Researcher: A tryptophan on one strand stands out at this site on the head-tail adaptor protein from Robiginitomaculum sp. Our binder is an antibody Fv, numbered sequentially along each chain.

The target is: MIRLREMSERIVVQTPITTADAAGGQGIVWQNLASLWAEVRPASATEGNRIGGTTTRRFLKIFIRERSDIALPIQVIWVGKTLRVLALRANGPGHTELECEEILQ

The starting Fv is: VH: QVHLQQSGAELMKPGASVKISCKATGYDIISKRTEWVKQRPGHGLEWLGEIYPLFGLIHYNEKFKGKATFTTDTSSNTAYMQLSSLTSEDSAVYYCSRGNGYYGLWYWGQGTSVTVSS VL: DIVMTQATPSIPVTPGESVSISCRSNKSLAFDEDDSVLYWFLQRPGQSPRLLIFRASKRASGVPDRFSGSGSGTAFTLRISRVEAADVGIYFCLQALQRPETFGAGTKLELK

Modeller: That tryptophan is the target's W37. Every structure and binding effect I describe is computed, and none is measured.

Researcher: Heavy-chain Y102, in CDR-H3, rests against W37. What is the expected affinity change for Y102I?

Modeller: A large decrease, and the model cannot place the antibody reliably. A short, branched isoleucine probably cannot cover the indole as tyrosine does.

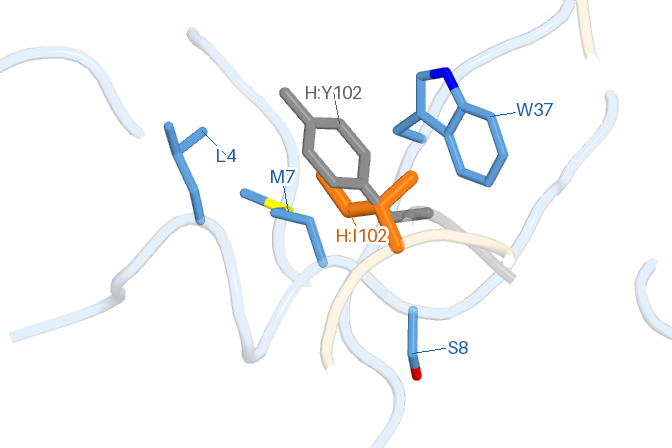
Heavy-chain Y102I laid onto the parent's pose near target M7 and W37, with the old side chain gray, the new one orange and target residues blue. In every panel, a dashed line is a polar contact in that particular model; only those that persist from model to model count as bonds in the text.

Researcher: Light-chain L97, in CDR-L3, hydrogen-bonds through its backbone to the target's R10. Would L97E be a gain or a loss?

Modeller: Neither, by prediction. Glutamate forms a salt bridge with R10, while heavy-chain N100 loses touch with the target's S8. The new charge pair may only repay the cost of shedding water.

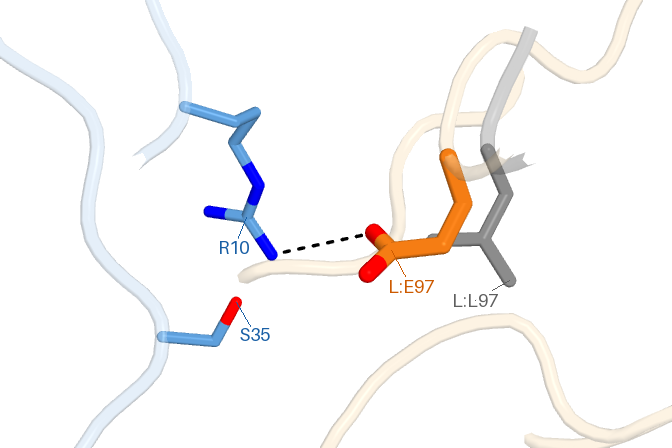
Light-chain L97E beside target R10 and S35.

Researcher: Heavy-chain F55, in CDR-H2, nestles among the target's V40, R41, P42, L60 and W78. Will the target be bound less tightly after F55L?

Modeller: Yes, less tightly in the model. Leucine keeps only W78, and heavy-chain N100 and G101 lose their contacts with target S8. The patch seems to need a broad ring to span it.

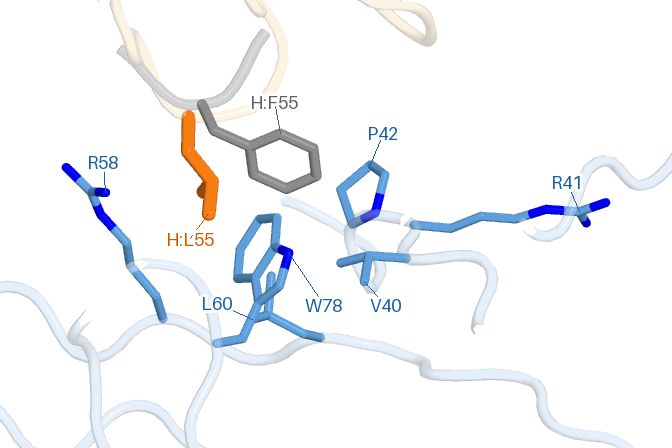
Heavy-chain F55L among target V40, P42, L60 and W78.

Researcher: Heavy-chain R33, in CDR-H1, makes a salt bridge with the target's E9. I'm worried R33Y might wreck binding. Should I be?

Modeller: Yes, binding is predicted to worsen sharply, with no dependable pose. Tyrosine has no positive charge to offer E9, which is the likely reason.

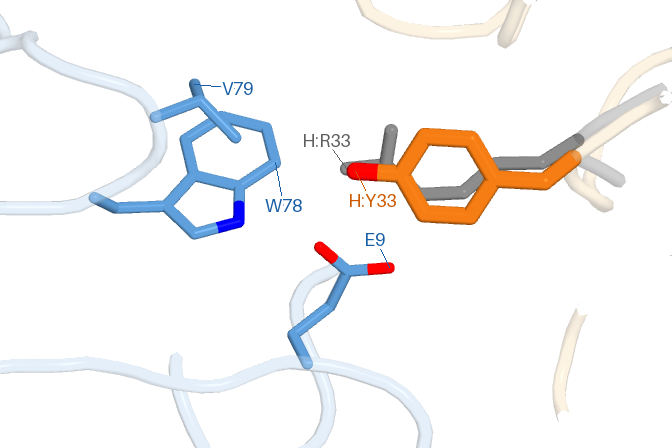
Heavy-chain R33Y laid onto the parent's pose near target E9.

Researcher: Light-chain F31, in CDR-L1, lies against the target's R10, S35, L36 and W37. Does the F31M mutant lose affinity?

Modeller: No, predicted affinity is preserved. Methionine reaches the same residues, and light-chain D32 gains a hydrogen bond to the S35 backbone. A flexible nonpolar chain apparently serves as well as a ring. We keep the parent.

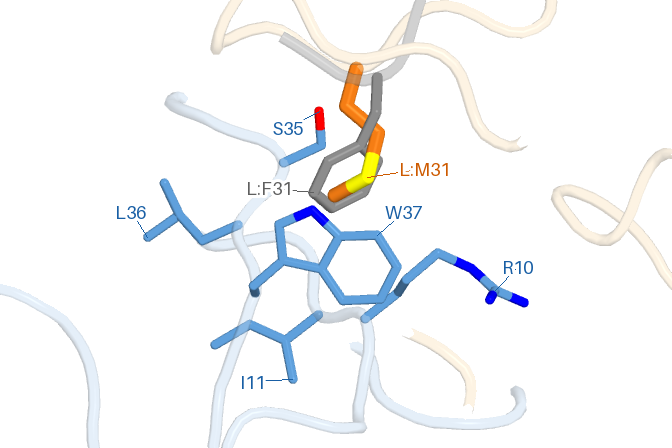
Light-chain F31M beside target R10, S35, L36 and W37.

Researcher: Back to heavy-chain F55, on the patch around target P42 and W78. What change is expected for F55S?

Modeller: A large drop in affinity, and no arrangement the model trusts. Small, polar serine presumably leaves that mostly greasy surface uncovered.

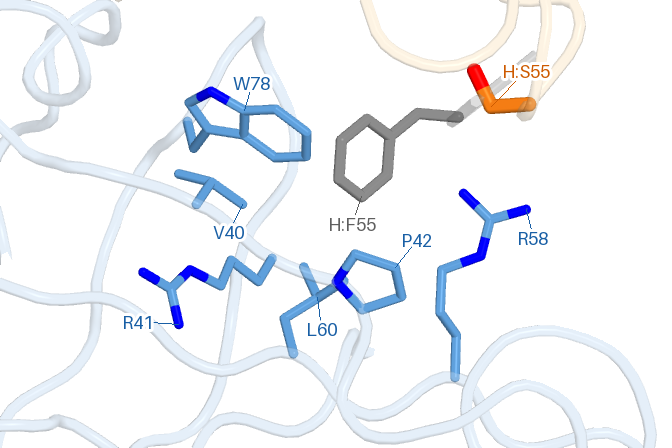
Heavy-chain F55S laid onto the parent's pose near target P42, L60 and W78.

Researcher: Take heavy-chain F55L/N100Q with light-chain L97T. F55 covers that patch, N100 bonds to the target's R5 backbone and touches S8, and L97's backbone bonds to R10. Gain or loss?

Modeller: A large predicted loss, with the pose uncertain. F55L is unfavorable alone and probably contributes, but I cannot separate the effects of the other two.

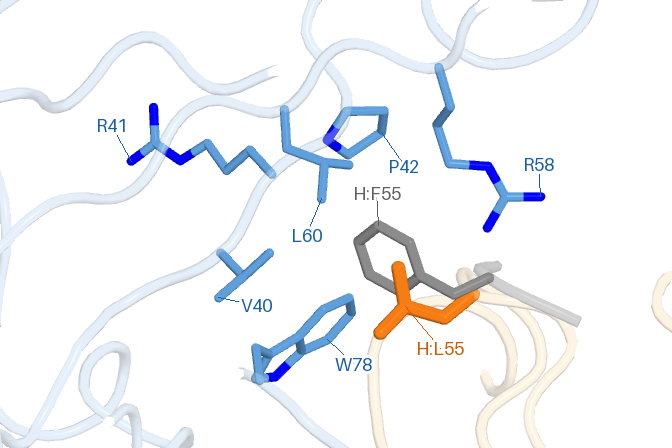
Heavy-chain F55L from this mutant, laid onto the parent's pose near target P42 and W78.

Researcher: Will the target be bound less tightly after heavy-chain Y102R, which replaces the tyrosine against W37?

Modeller: No, more tightly in the prediction, and this becomes the parent. Arginine keeps W37, touches the target's M7 and hydrogen-bonds to its backbone. Heavy-chain Y103 also bonds to that backbone and light-chain V37 meets target R10, though heavy-chain N100 and G101 give up their hold on S8. Unlike isoleucine, arginine has reach and a flat, polar tip, which plausibly suit both indole and backbone.

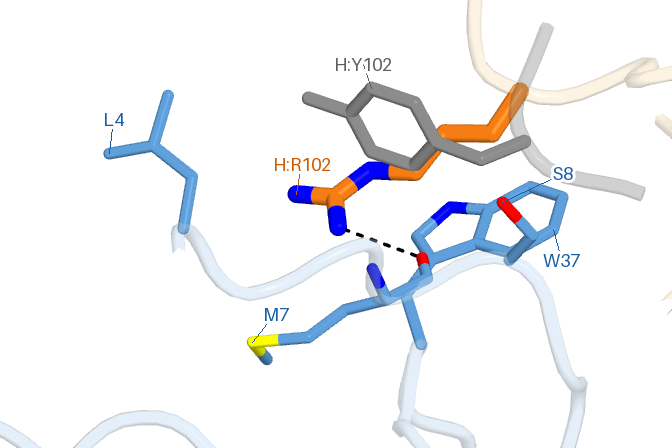
Heavy-chain Y102R near target M7, S8 and W37.

Researcher: Heavy-chain F55E puts a charge where the ring meets target V40, P42 and L60. Should I worry?

Modeller: Yes, computed binding is far worse. The antibody adopts a different pose, with the glutamate forming a salt bridge to the target's R84. The original patch is probably too nonpolar for a carboxylate.

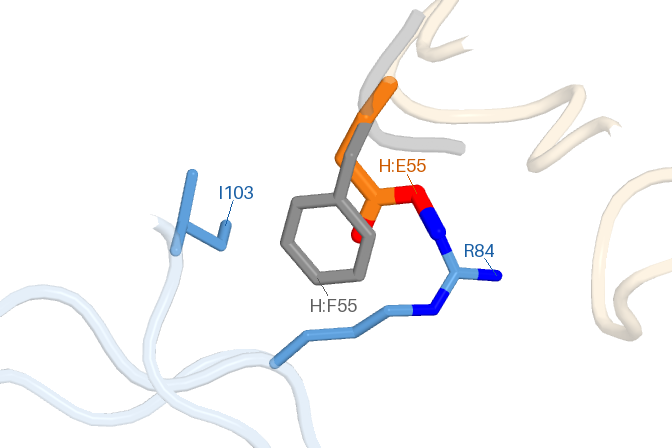
Heavy-chain F55E near target R84 and I103, with the old binder laid onto the new pose.

Researcher: Light-chain V37, in CDR-L1, now touches the target's R10. Does V37L lose affinity?

Modeller: No, it gains predicted affinity and is carried forward. Leucine touches both R10 and W37, probably thanks to its extra length. Heavy-chain R102 and Y103 pick up target S8, while light-chain R55 leaves W37.

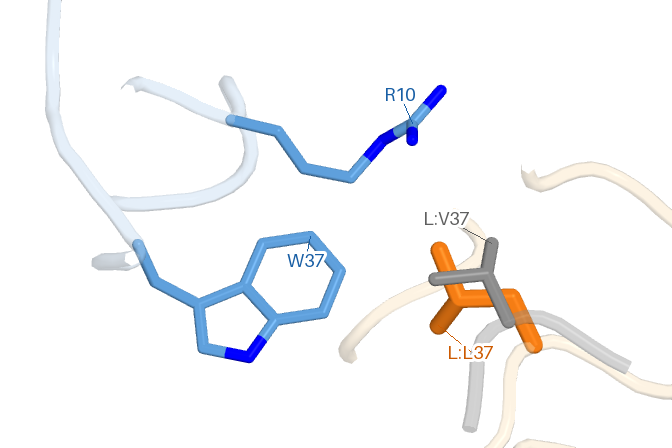
Light-chain V37L beside target R10 and W37.

Researcher: In CDR-H3, N100 only grazes the target's S8, G101 has no lasting contact, and Y103 leans on S8. What is the expected affinity change for heavy-chain N100D/G101L/Y103R?

Modeller: An increase, making this the parent. D100 hydrogen-bonds to S8, although it sits near the like-charged target E6. L101 lies against R10 and W37, R103 forms a salt bridge with E6, and R102 gains a bond to the E6 backbone. Both added packing and polar pairing could help, so no single mutation gets the credit.

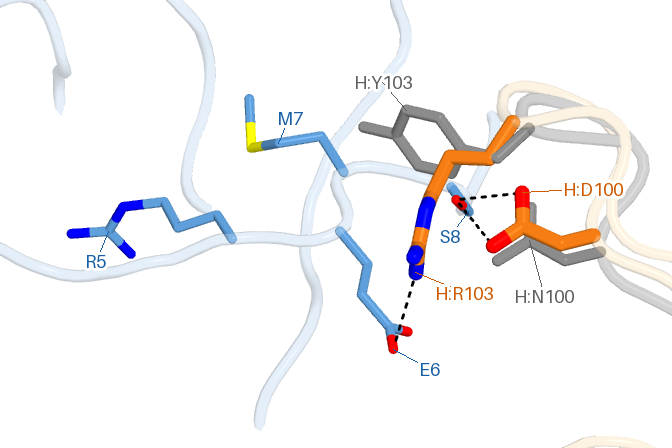
Heavy-chain Y103R and N100D near target E6 and S8.

Researcher: Consider heavy-chain F55S with light-chain F31P/L97M. F55 covers the target's P42 patch, F31 spans R10 and S35 to W37, and L97's backbone bonds to R10. Would that be a gain or a loss?

Modeller: A large loss in the model, and the pose shifts. S55 only skims its patch, P31 keeps just R10, and M97 makes no stable contact. CDR-H2 finds other contacts with target R58, W78 and K81, but heavy-chain R33 loses its bridge to E9. Losing both rings is a plausible cause, though F55S alone is very damaging in the starting design.

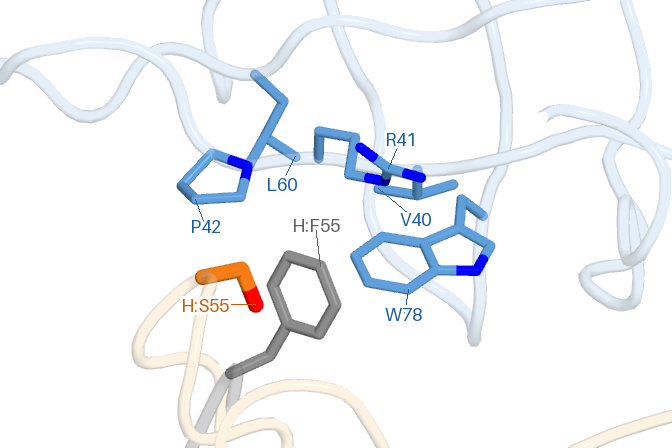
Heavy-chain F55S among target V40, P42, L60 and W78.

Researcher: Heavy-chain D100 bonds to target S8 near E6, light-chain L37 touches R10 and W37, and light-chain R99, in CDR-L3, sits near the like-charged R10. Is binding less tight after heavy-chain D100Y with light-chain L37F/R99A?

Modeller: Yes, much less tight by prediction. F37 keeps both neighbors, but Y100 and A99 make no lasting contact. Heavy-chain R102 loses its bond to the E6 backbone, and R103 no longer lies against E6. A disturbed CDR-H3 or crowding by F37 could be responsible, but the mutations come together.

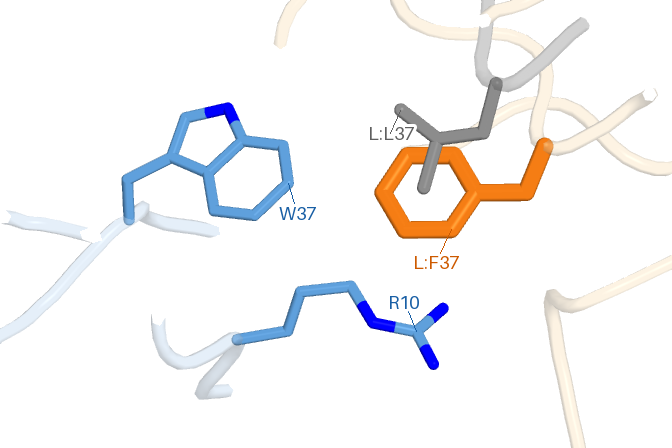
Light-chain L37F beside target R10 and W37.

Researcher: Light-chain R99P puts proline in place of that arginine near target R10. Might it wreck binding?

Modeller: No, it seems to leave computed binding alone. Proline has no steady contact with the target. Removing the like charge brings no clear benefit, so any repulsion is probably mild. The parent stays.

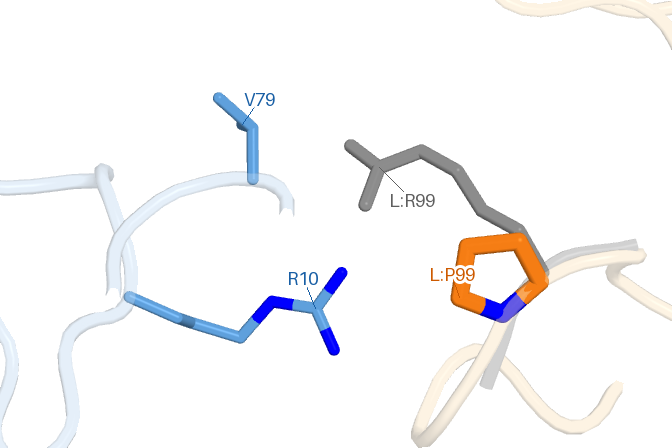
Light-chain R99P with target R10 and V79.

Researcher: Heavy-chain R103 lies along the target's E6 and forms a salt bridge with it. Does R103S lose affinity?

Modeller: No, modelled affinity holds. Serine doesn't engage the target, and heavy-chain R102 loses its bond to the E6 backbone, but D100 is also no longer close to E6. That relief may offset the losses, or the bridge may simply be worth little.

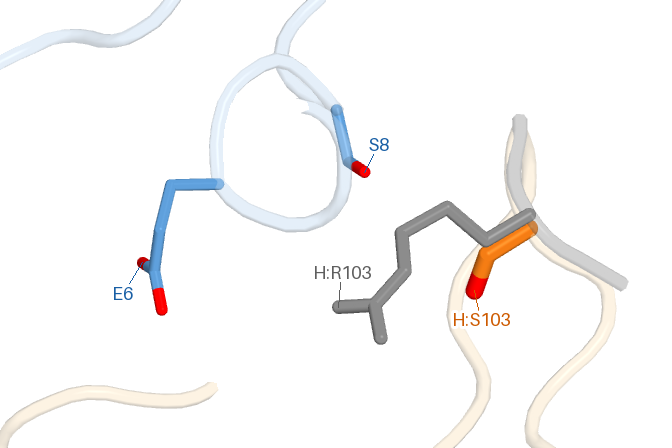
Heavy-chain R103S near target E6 and S8.

Researcher: And what affinity change is expected for heavy-chain R103H, replacing the same partner of E6?

Modeller: None to speak of. Histidine touches E6 and hydrogen-bonds to its backbone. With serine also tolerated, the salt bridge looks dispensable. R103 stays in the parent.

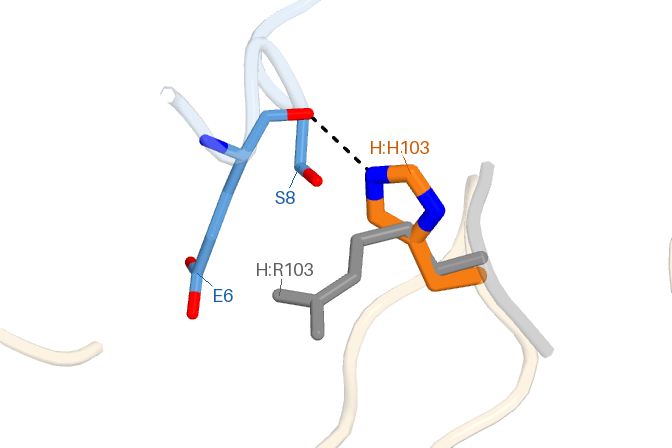
Heavy-chain R103H near target E6 and S8.

Researcher: Light-chain L37 touches the target's R10 and W37. Would L37Y be a gain or a loss?

Modeller: A predicted loss. Tyrosine touches the same two residues, so the contacts don't explain it. The ring may be too bulky for a space that leucine fills better than valine.

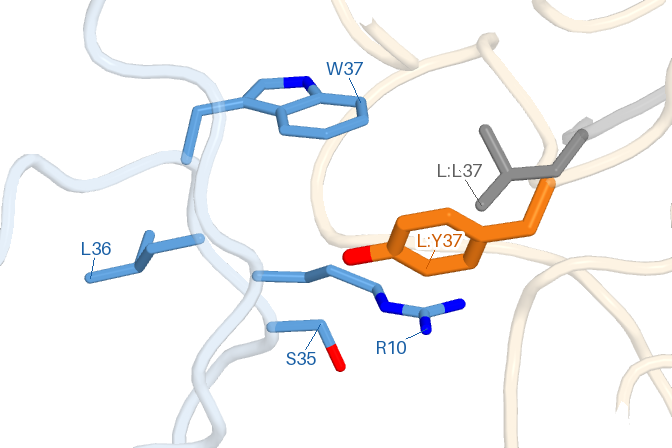
Light-chain L37Y near target R10, S35, L36 and W37.

Researcher: Which design comes out best overall?

Modeller: The one with heavy-chain N100D/G101L/Y102R/Y103R and light-chain V37L. It is predicted to bind far better than the start, with a confidently modelled interface that also includes a salt bridge from heavy-chain K32 to target E6.

Its sequence is: VH: QVHLQQSGAELMKPGASVKISCKATGYDIISKRTEWVKQRPGHGLEWLGEIYPLFGLIHYNEKFKGKATFTTDTSSNTAYMQLSSLTSEDSAVYYCSRGDLRRGLWYWGQGTSVTVSS VL: DIVMTQATPSIPVTPGESVSISCRSNKSLAFDEDDSLLYWFLQRPGQSPRLLIFRASKRASGVPDRFSGSGSGTAFTLRISRVEAADVGIYFCLQALQRPETFGAGTKLELK

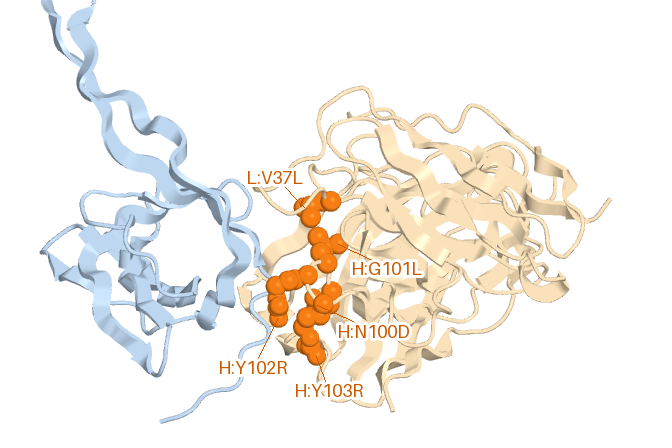
The final complex, with the target pale blue, the binder pale orange and side chains that differ from the start as orange spheres.

Researcher: So what does this target want from a binder?

Modeller: The predictions favor phenylalanine at heavy-chain 55, spanning the target's V40, R41, P42, L60 and W78, and arginine at heavy-chain 33 to pair with E9. They favor arginine at heavy-chain 102, reaching both W37 and the backbone of E6 and M7. Around the target's R10 and W37, they favor nonpolar side chains: leucine at light-chain 37, and phenylalanine or methionine at light-chain 31. Heavy-chain D100 and L101 belong to the best design, though their separate worth is unknown.

Heavy-chain 103 and light-chain 97 and 99 tolerate the single changes tried, and a salt bridge from 103 or 97 brings no clear predicted advantage. The changes to avoid are smaller or charged residues at heavy-chain 55, tyrosine at heavy-chain 33, isoleucine at heavy-chain 102, and tyrosine, possibly any ring, at light-chain 37.